Q: The target is RedD from Stigmatella: MLKECNVLLVDSEDAELGATGTMLSGHFQLRLANSGETALGLLEKQSFDVLCTNLKLPRRNGLQLLRLASGFHPQIASVLIADNREYWECCAPQERQGTFSLLFKPFTPDELISTIWRAMAMVNLKRALANNSQSREKPRRLEQLPPTPSDLVTP
The starting minibinder is: QEFSIEELEKKLKNSGNKKKVRKHIVKAIKQLKALLKAYEKKGIPFMSEEEYEFFKEFYKELKELIKKDLEESGDDEDFEEVFKD

Folding the sequences together gives this model.
């Protein structure tokens, strides 16, 4: 039961993808993708509990990837890894609101693992509140998770 | 603060499948427990003290919610691991 959580990790930088994957190894069932397109293909082929992606990706950035994935997989937990400056410069204030757990670089393995646990907890509470017979209910989960890094969670 | 104990309690009372609802809440409890232990061991860098205090209280409330629901319903599901520290 130690590895029952399925995590899809996305980063277009091979060295970072490998390093982050090593941090998660042994804690989760892990799949790696080096592009948003590869990640979407994997999401079509199997179930994941968590999508963890770097913000900086070619063509479709990590926030766009998380939004698209959540539309097709409403019960997926979302984690965004980002450089602090890039996050505040690249993302509109509306996009920074509560659809994901955020982790700023640099981080330790324990920080990453803990961020994934937080994201999974929030998704499980969402699953508890969802209608049982209609698990594919239109996702309103975007507004249900507090933004972790901005202003340290507004109340 | 999108999730309240009141909403979860109402769902437990009104759900046609209480065991499924409990299962999800119990999973969240386990994950919050792991999160809180990691924070207490490592310190503040991955969440604020304010966020920690929120999750600490919320974790406690979720445990009490499950305990109360099991006692009131008379169900004999085994969630003892949830209540261990």
């Amino acid at each position: 039961m130690l590895k029952e959580c399925n995590v899809l990790l996305v980063d277009s930088e091979d060295a970072e993808l490998g390093a982050t994957g090593t941090m998660l190894s042994g804690h989760f069932q892990l799949r790696l993708a080096n592009s948003g397109e590869t990640a979407l293909g994997l999401l079509e082929k199997q179930s994941f509990d968590v999508l963890c992606t770097n913000l900086k990706l070619p063509r479709r950035n990590g926030l766009q990837l998380l939004r698209l994935a959540s539309g097709f997989h409403p019960q997926i937990a979302s984690v965004l890894i980002a450089d602090n400056r890039e996050y505040w410069e690249c993302c509109a204030p509306q996009e920074r609101q509560g659809t994901f757990s955020l982790l700023f670089k640099p981080f330790t393995p324990d920080e990453l693992i803990s961020t994934i646990w937080r994201a999974m907890a929030m998704v499980n509470l969402k699953r508890a509140l969802a209608n049982n017979s209609q698990s594919r209910e239109k996702p309103r989960r975007l507004e249900q998770l507090p933004p972790t890094p901005s202003d340290l969670v507004t109340p | 603060q999108e999730f309240s104990i009141e909403e979860l309690e109402k769902k437990l009372k009104n759900s046609g499948n209480k065991k499924k609802v409990r299962k999800h809440i119990v999973k969240a409890i386990k994950q919050l427990k792991a999160l809180l232990k990691a924070y207490e061991k490592k310190g503040i860098p991955f969440m604020s003290e304010e966020e920690y205090e929120f999750f600490k209280e919320f974790y406690k409330e979720l445990k009490e919610l499950i305990k109360k629901d099991l006692e009131e319903s008379g169900d004999d599901e085994d969630f003892e691991e949830v209540f261990k520290d």

A: Every structure and outcome here comes from computational prediction, with nothing measured in an assay.

Q: What do the binder substitutions F3D and A28K do?

A: They are predicted to destabilize the complex severely, leaving no reliable pose. Binder F3 normally lies against target M122, L125, K126 and L129, and A28 against target A121 and L125. Both substitutions put charge on a largely nonpolar surface, so either could be responsible.

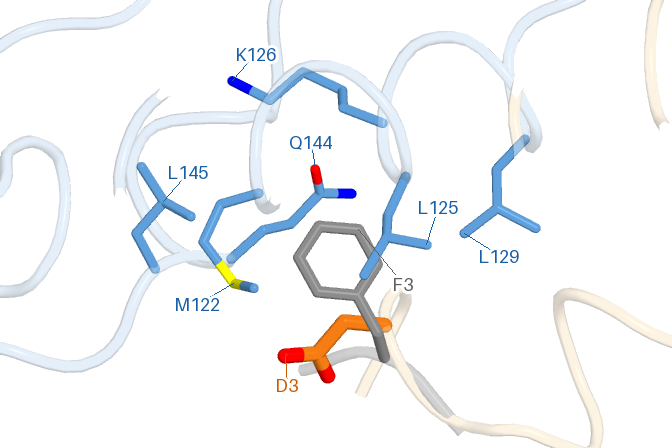
F3D overlaid on the parent pose near target M122, L125 and L129, with the old side chain gray, the new one orange and target residues blue. The close-ups each come from a single predicted structure, whose polar contacts are dashed; the text counts only contacts that most of the models share.

Q: What about L8K, L35A and F55Y?

A: This variant is predicted to bind far worse, and its placement is uncertain. In the parent sequence, these positions touch target L129, S114 and R118, respectively. Lysine seems a poor partner for leucine, but the three effects cannot be separated.

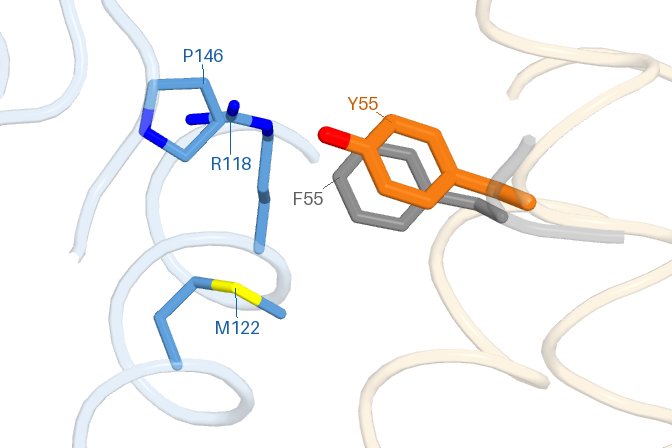
F55Y overlaid on the parent pose near target R118 and M122.

Q: And H24I with L32I?

A: Predicted binding is worse. I24 keeps target R127 and A128 and adds N124, while I32 still meets target A121. However, the binder shifts and its A28 loses A121. Isoleucine branches close to the backbone, which may disturb the fit of this second helix.

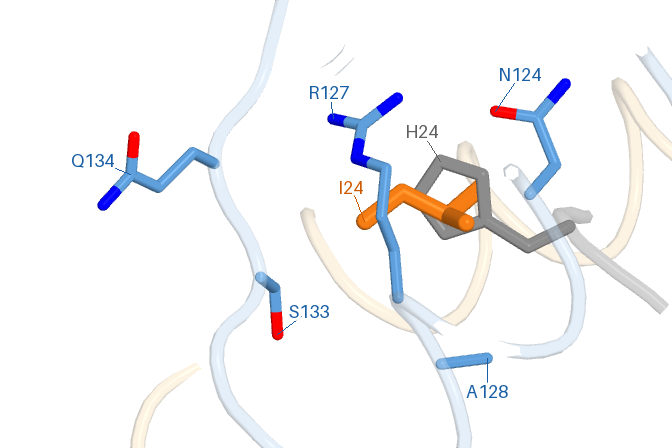
H24I beside target N124, R127 and A128.

Q: How do E51N and L62N fare?

A: The complex is predicted to be much less stable, with no dependable pose. Asparagine gives up the charge behind E51's salt bridge to target R118, and the nonpolar surface L62 offers target L125. Either loss could matter.

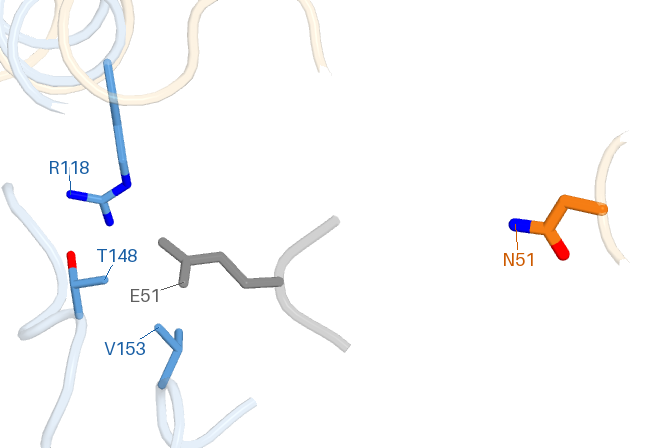
E51N overlaid on the parent pose near target R118.

Q: What happens with A28N and L35Y?

A: They are predicted to destabilize the complex greatly, and the binder cannot be placed reliably. Both enlarge side chains facing the target helix, at its A121 and S114 respectively, so crowding is plausible.

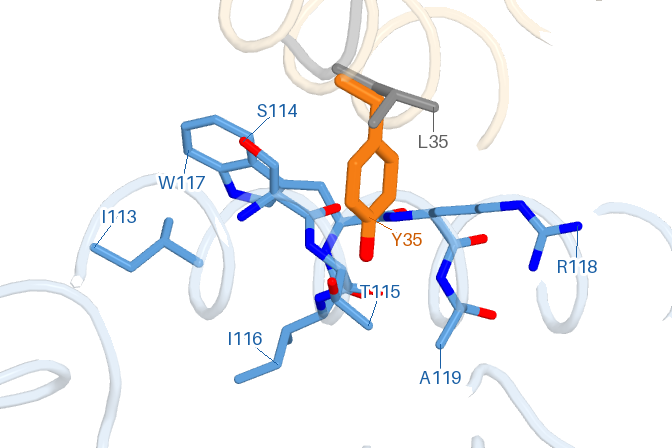
L35Y overlaid on the parent pose near target S114, W117 and R118.

Q: And A34D with L35I?

A: The variant is predicted to bind worse. As the pose shifts, position 35 trades target S114 for W117 and R118, and binder Q31 gains W117. D34 still touches that tryptophan, although a carboxylate probably suits the ring less than alanine does.

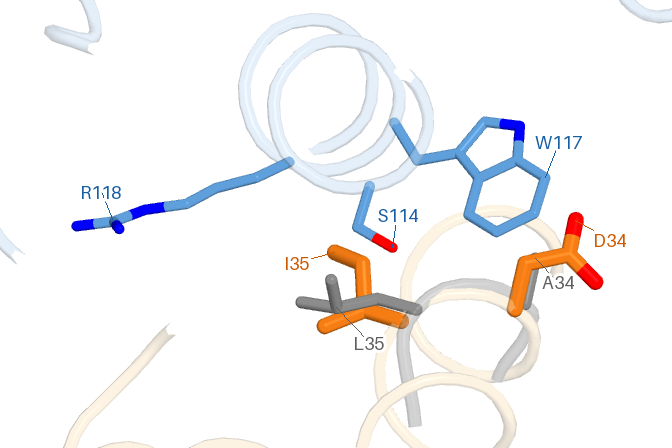
L35I and A34D beside target S114, W117 and R118.

Q: What do A28I and E51I give?

A: Much worse predicted binding, without a trustworthy pose. I51 cannot form the salt bridge to target R118. I28 stays nonpolar but may be too bulky for the space beside target A121 and L125.

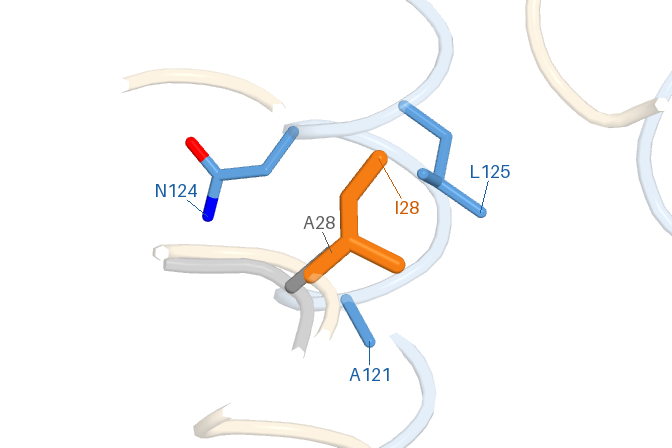
A28I overlaid on the parent pose near target A121, N124 and L125.

Q: How about V21P, F46Y and E50Y?

A: Together they are predicted to destabilize the complex sharply. The pose moves, and position 21 now only grazes target A128. Y46 keeps target E111 and S114, adding a hydrogen bond to the latter, while position 50 has no lasting contact either way. Proline may distort the second helix.

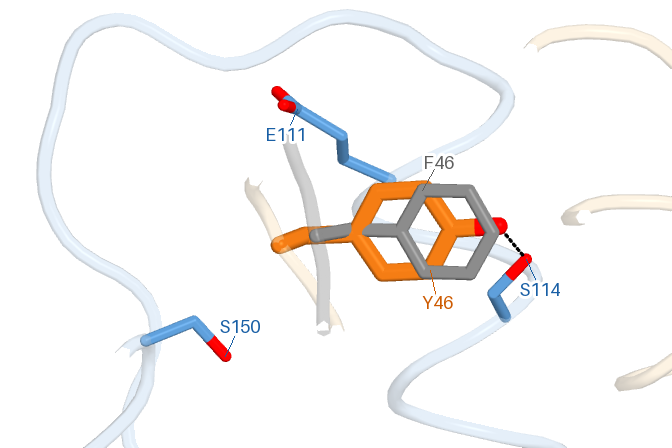
F46Y beside target E111 and S114.

Q: What about L8F and L35S?

A: This variant is predicted to bind better and becomes the parent sequence. Where L8 reaches only target L129, F8 also covers L125 and A128. L35 simply rests on target S114, whereas S35 hydrogen-bonds to it and touches W117 and R118. The binder shifts, and its H24 gains a hydrogen bond to target N124. Broader nonpolar coverage and a compact polar side chain could both contribute.

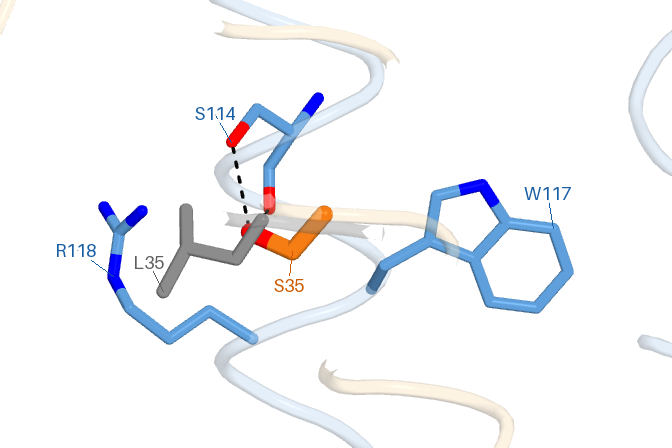
L35S beside target S114, W117 and R118.

Q: What do P45G and M47K do?

A: They are predicted to destabilize the complex. Unlike proline, G45 makes backbone hydrogen bonds to target S114 and R118, but K47 loses methionine's faint contact with both and finds no partner. Binder S35 gains a bond to R118 while losing much of its hold on S114, which may outweigh the gains.

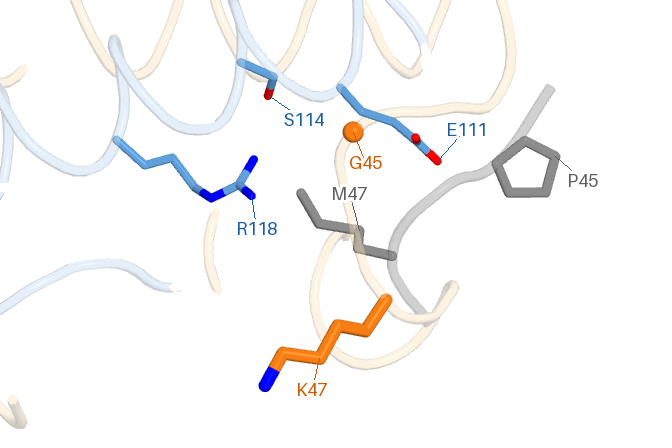
P45G and M47K near target E111, S114 and R118, with the old binder overlaid on the new pose.

Q: And F8S, K42R and L62E?

A: Predicted binding is far worse, in a different pose. S8 loses the target's L125, A128 and L129, R42 loses a marginal contact with target D110, and E62 leaves target L125 for a salt bridge with R136. Removing two hydrophobic side chains probably undoes the packing around L125.

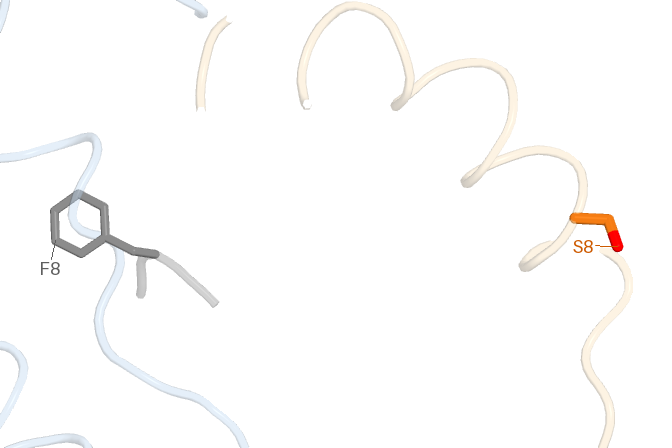
F8S, with the old binder overlaid on the new pose and no target residue near enough to draw.

Q: How do H24Y, A34M and I44S fare?

A: They are predicted to stabilize the complex, and all three carry forward. Y24 keeps target R127 and A128, hydrogen-bonding to R127 where histidine bonds to N124. M34 offers target W117 a longer nonpolar side chain. S44 hydrogen-bonds to target E111, whereas isoleucine has no regular partner. No single substitution can be credited.

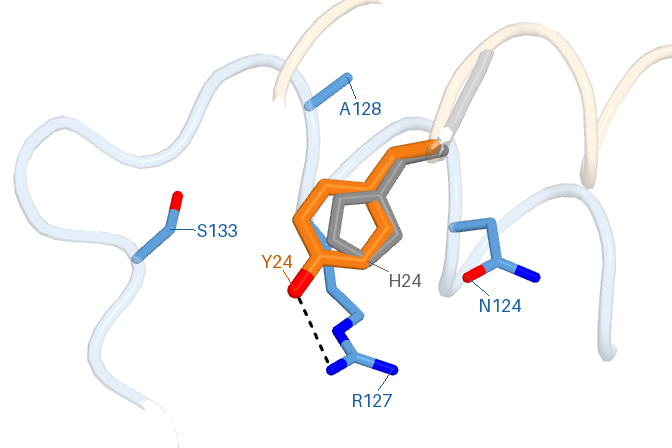
H24Y beside target N124, R127 and A128.

Q: What about F3L and Q31R?

A: The variant is predicted to bind much worse. L3 retains only target M122, losing L125, K126 and L129. R31 preserves most of glutamine's contacts but drops the hydrogen bond to the backbone of target A121. New contacts elsewhere, including binder K41 with target D110, apparently do not compensate.

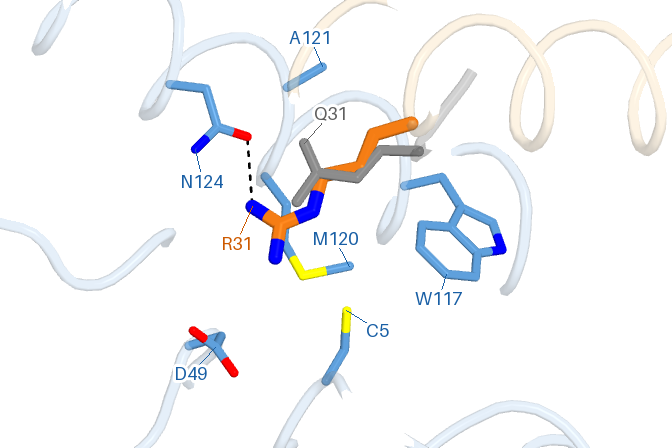
Q31R beside target W117, M120, A121 and N124.

Q: And F3V with S35L?

A: Predicted binding worsens and the pose shifts. V3 loses all of phenylalanine's contacts, while L35 touches target S114 and R118 without serine's hydrogen bonds. The contacts do not explain why this setback is milder than the previous one.

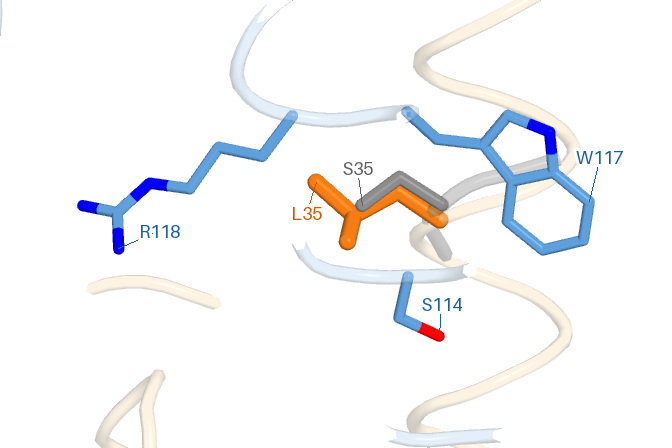
S35L near target S114, W117 and R118, with the old binder overlaid on the new pose.

Q: What happens with A28L, K30R and S44Y?

A: They are predicted to destabilize the complex heavily, and no reliable pose emerges. K30 only brushes target M1 in the parent sequence. Likelier causes are leucine crowding target A121 and L125, or tyrosine disrupting S44's hydrogen bond to target E111.

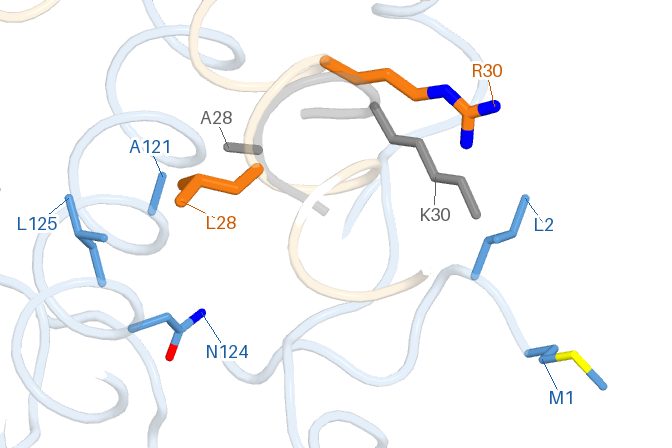
A28L and K30R near target M1, A121, N124 and L125.

Q: How about F3Y and I25S?

A: This pair is predicted to bind far worse, with uncertain placement. Tyrosine adds a hydroxyl to the ring lying against target M122, L125 and L129. I25 has little contact with target A128, but serine there might weaken the binder's own core.

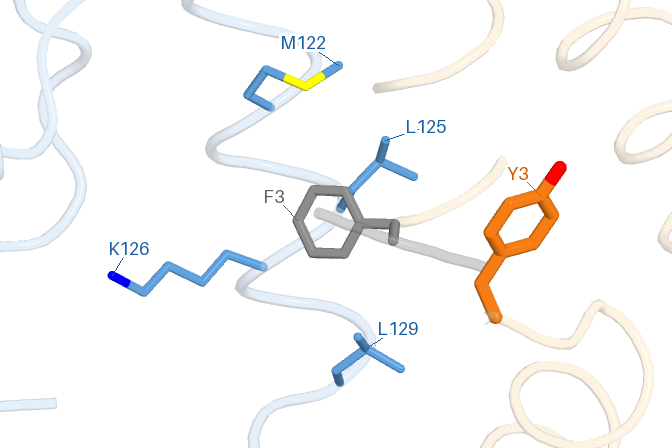
F3Y overlaid on the parent pose near target M122, L125, K126 and L129.

Q: And F8H with A28G?

A: A large destabilization is predicted. Both positions lose their target contacts, including L125, and the binder shifts, although its E51 gains a salt bridge to target R118. Histidine is more polar than phenylalanine, and glycine removes a methyl group and tends to loosen helices.

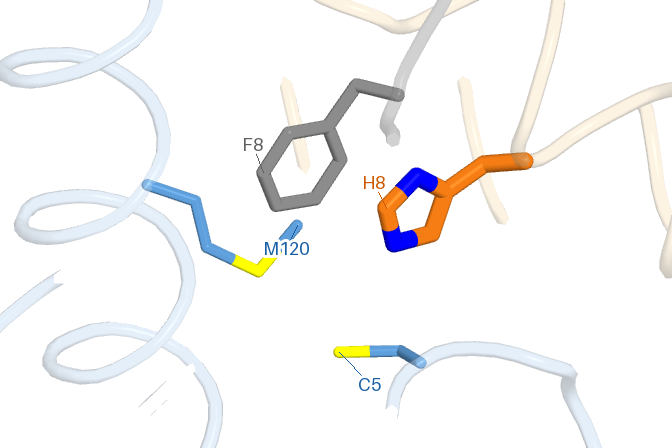
F8H near target C5 and M120, with the old binder overlaid on the new pose.

Q: What do P45G and M47K do in the current parent sequence?

A: Here they are predicted to bind better, and both are kept. G45 gains a backbone hydrogen bond to target S114. K47, replacing a methionine that skims target R118, forms a salt bridge with target E111 and hydrogen bonds to the backbone of F104 and P106. In the shifted pose, binder K42 and S44 engage target D110, although S35 loses some bonds to S114. The parent sequence now includes Y24, M34 and S44, so this pair's effect depends on context, perhaps through S44 in the same loop.

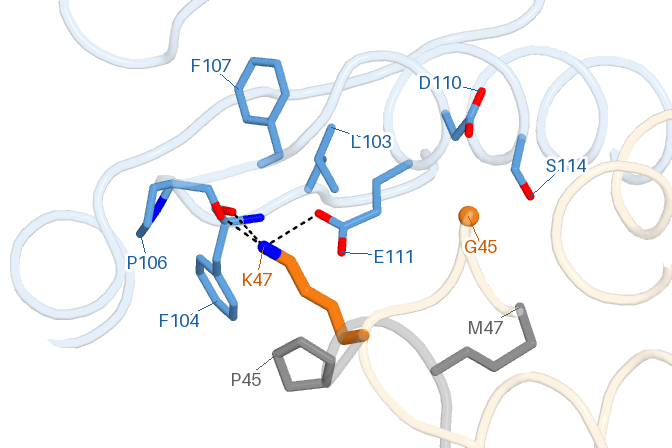
M47K and P45G near target F104, P106, D110, E111 and S114.

Q: Which design is best overall?

A: The one combining L8F, H24Y, A34M, L35S, I44S, P45G and M47K, which is predicted to bind far better than the start, with a confidently modelled interface.

Its sequence is: QEFSIEEFEKKLKNSGNKKKVRKYIVKAIKQLKMSLKAYEKKGSGFKSEEEYEFFKEFYKELKELIKKDLEESGDDEDFEEVFKD

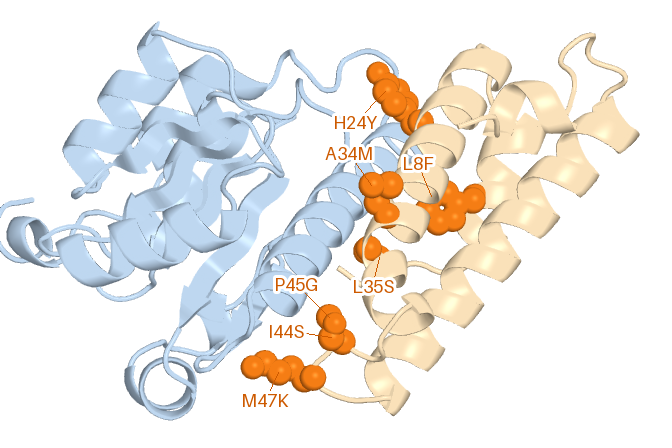
The final complex, with the target pale blue, the binder pale orange and side chains that differ from the start as orange spheres.

Q: What does this target want from a binder?

A: The predictions favor hydrophobic coverage of the target's M122, L125, A128 and L129, supplied by binder F3 and F8, with F58 and L62 also on L125. Along the second helix, they favor Y24 against target R127, a small alanine at 28, Q31 bonding to target A121 and N124, M34 on target W117, and S35 at target S114.

At the polar end, they favor complementary charges: binder K42 and K47 for target D110 and E111, and binder E51 for target R118. The lysine at 47 is favored only in the design with both S44 and G45.

The predictions argue against replacing F3 or A28, putting polar residues at 8 or 62, adding bulk at 35, or removing the charge at 51. Because substitutions always come in groups, these individual preferences remain inferences.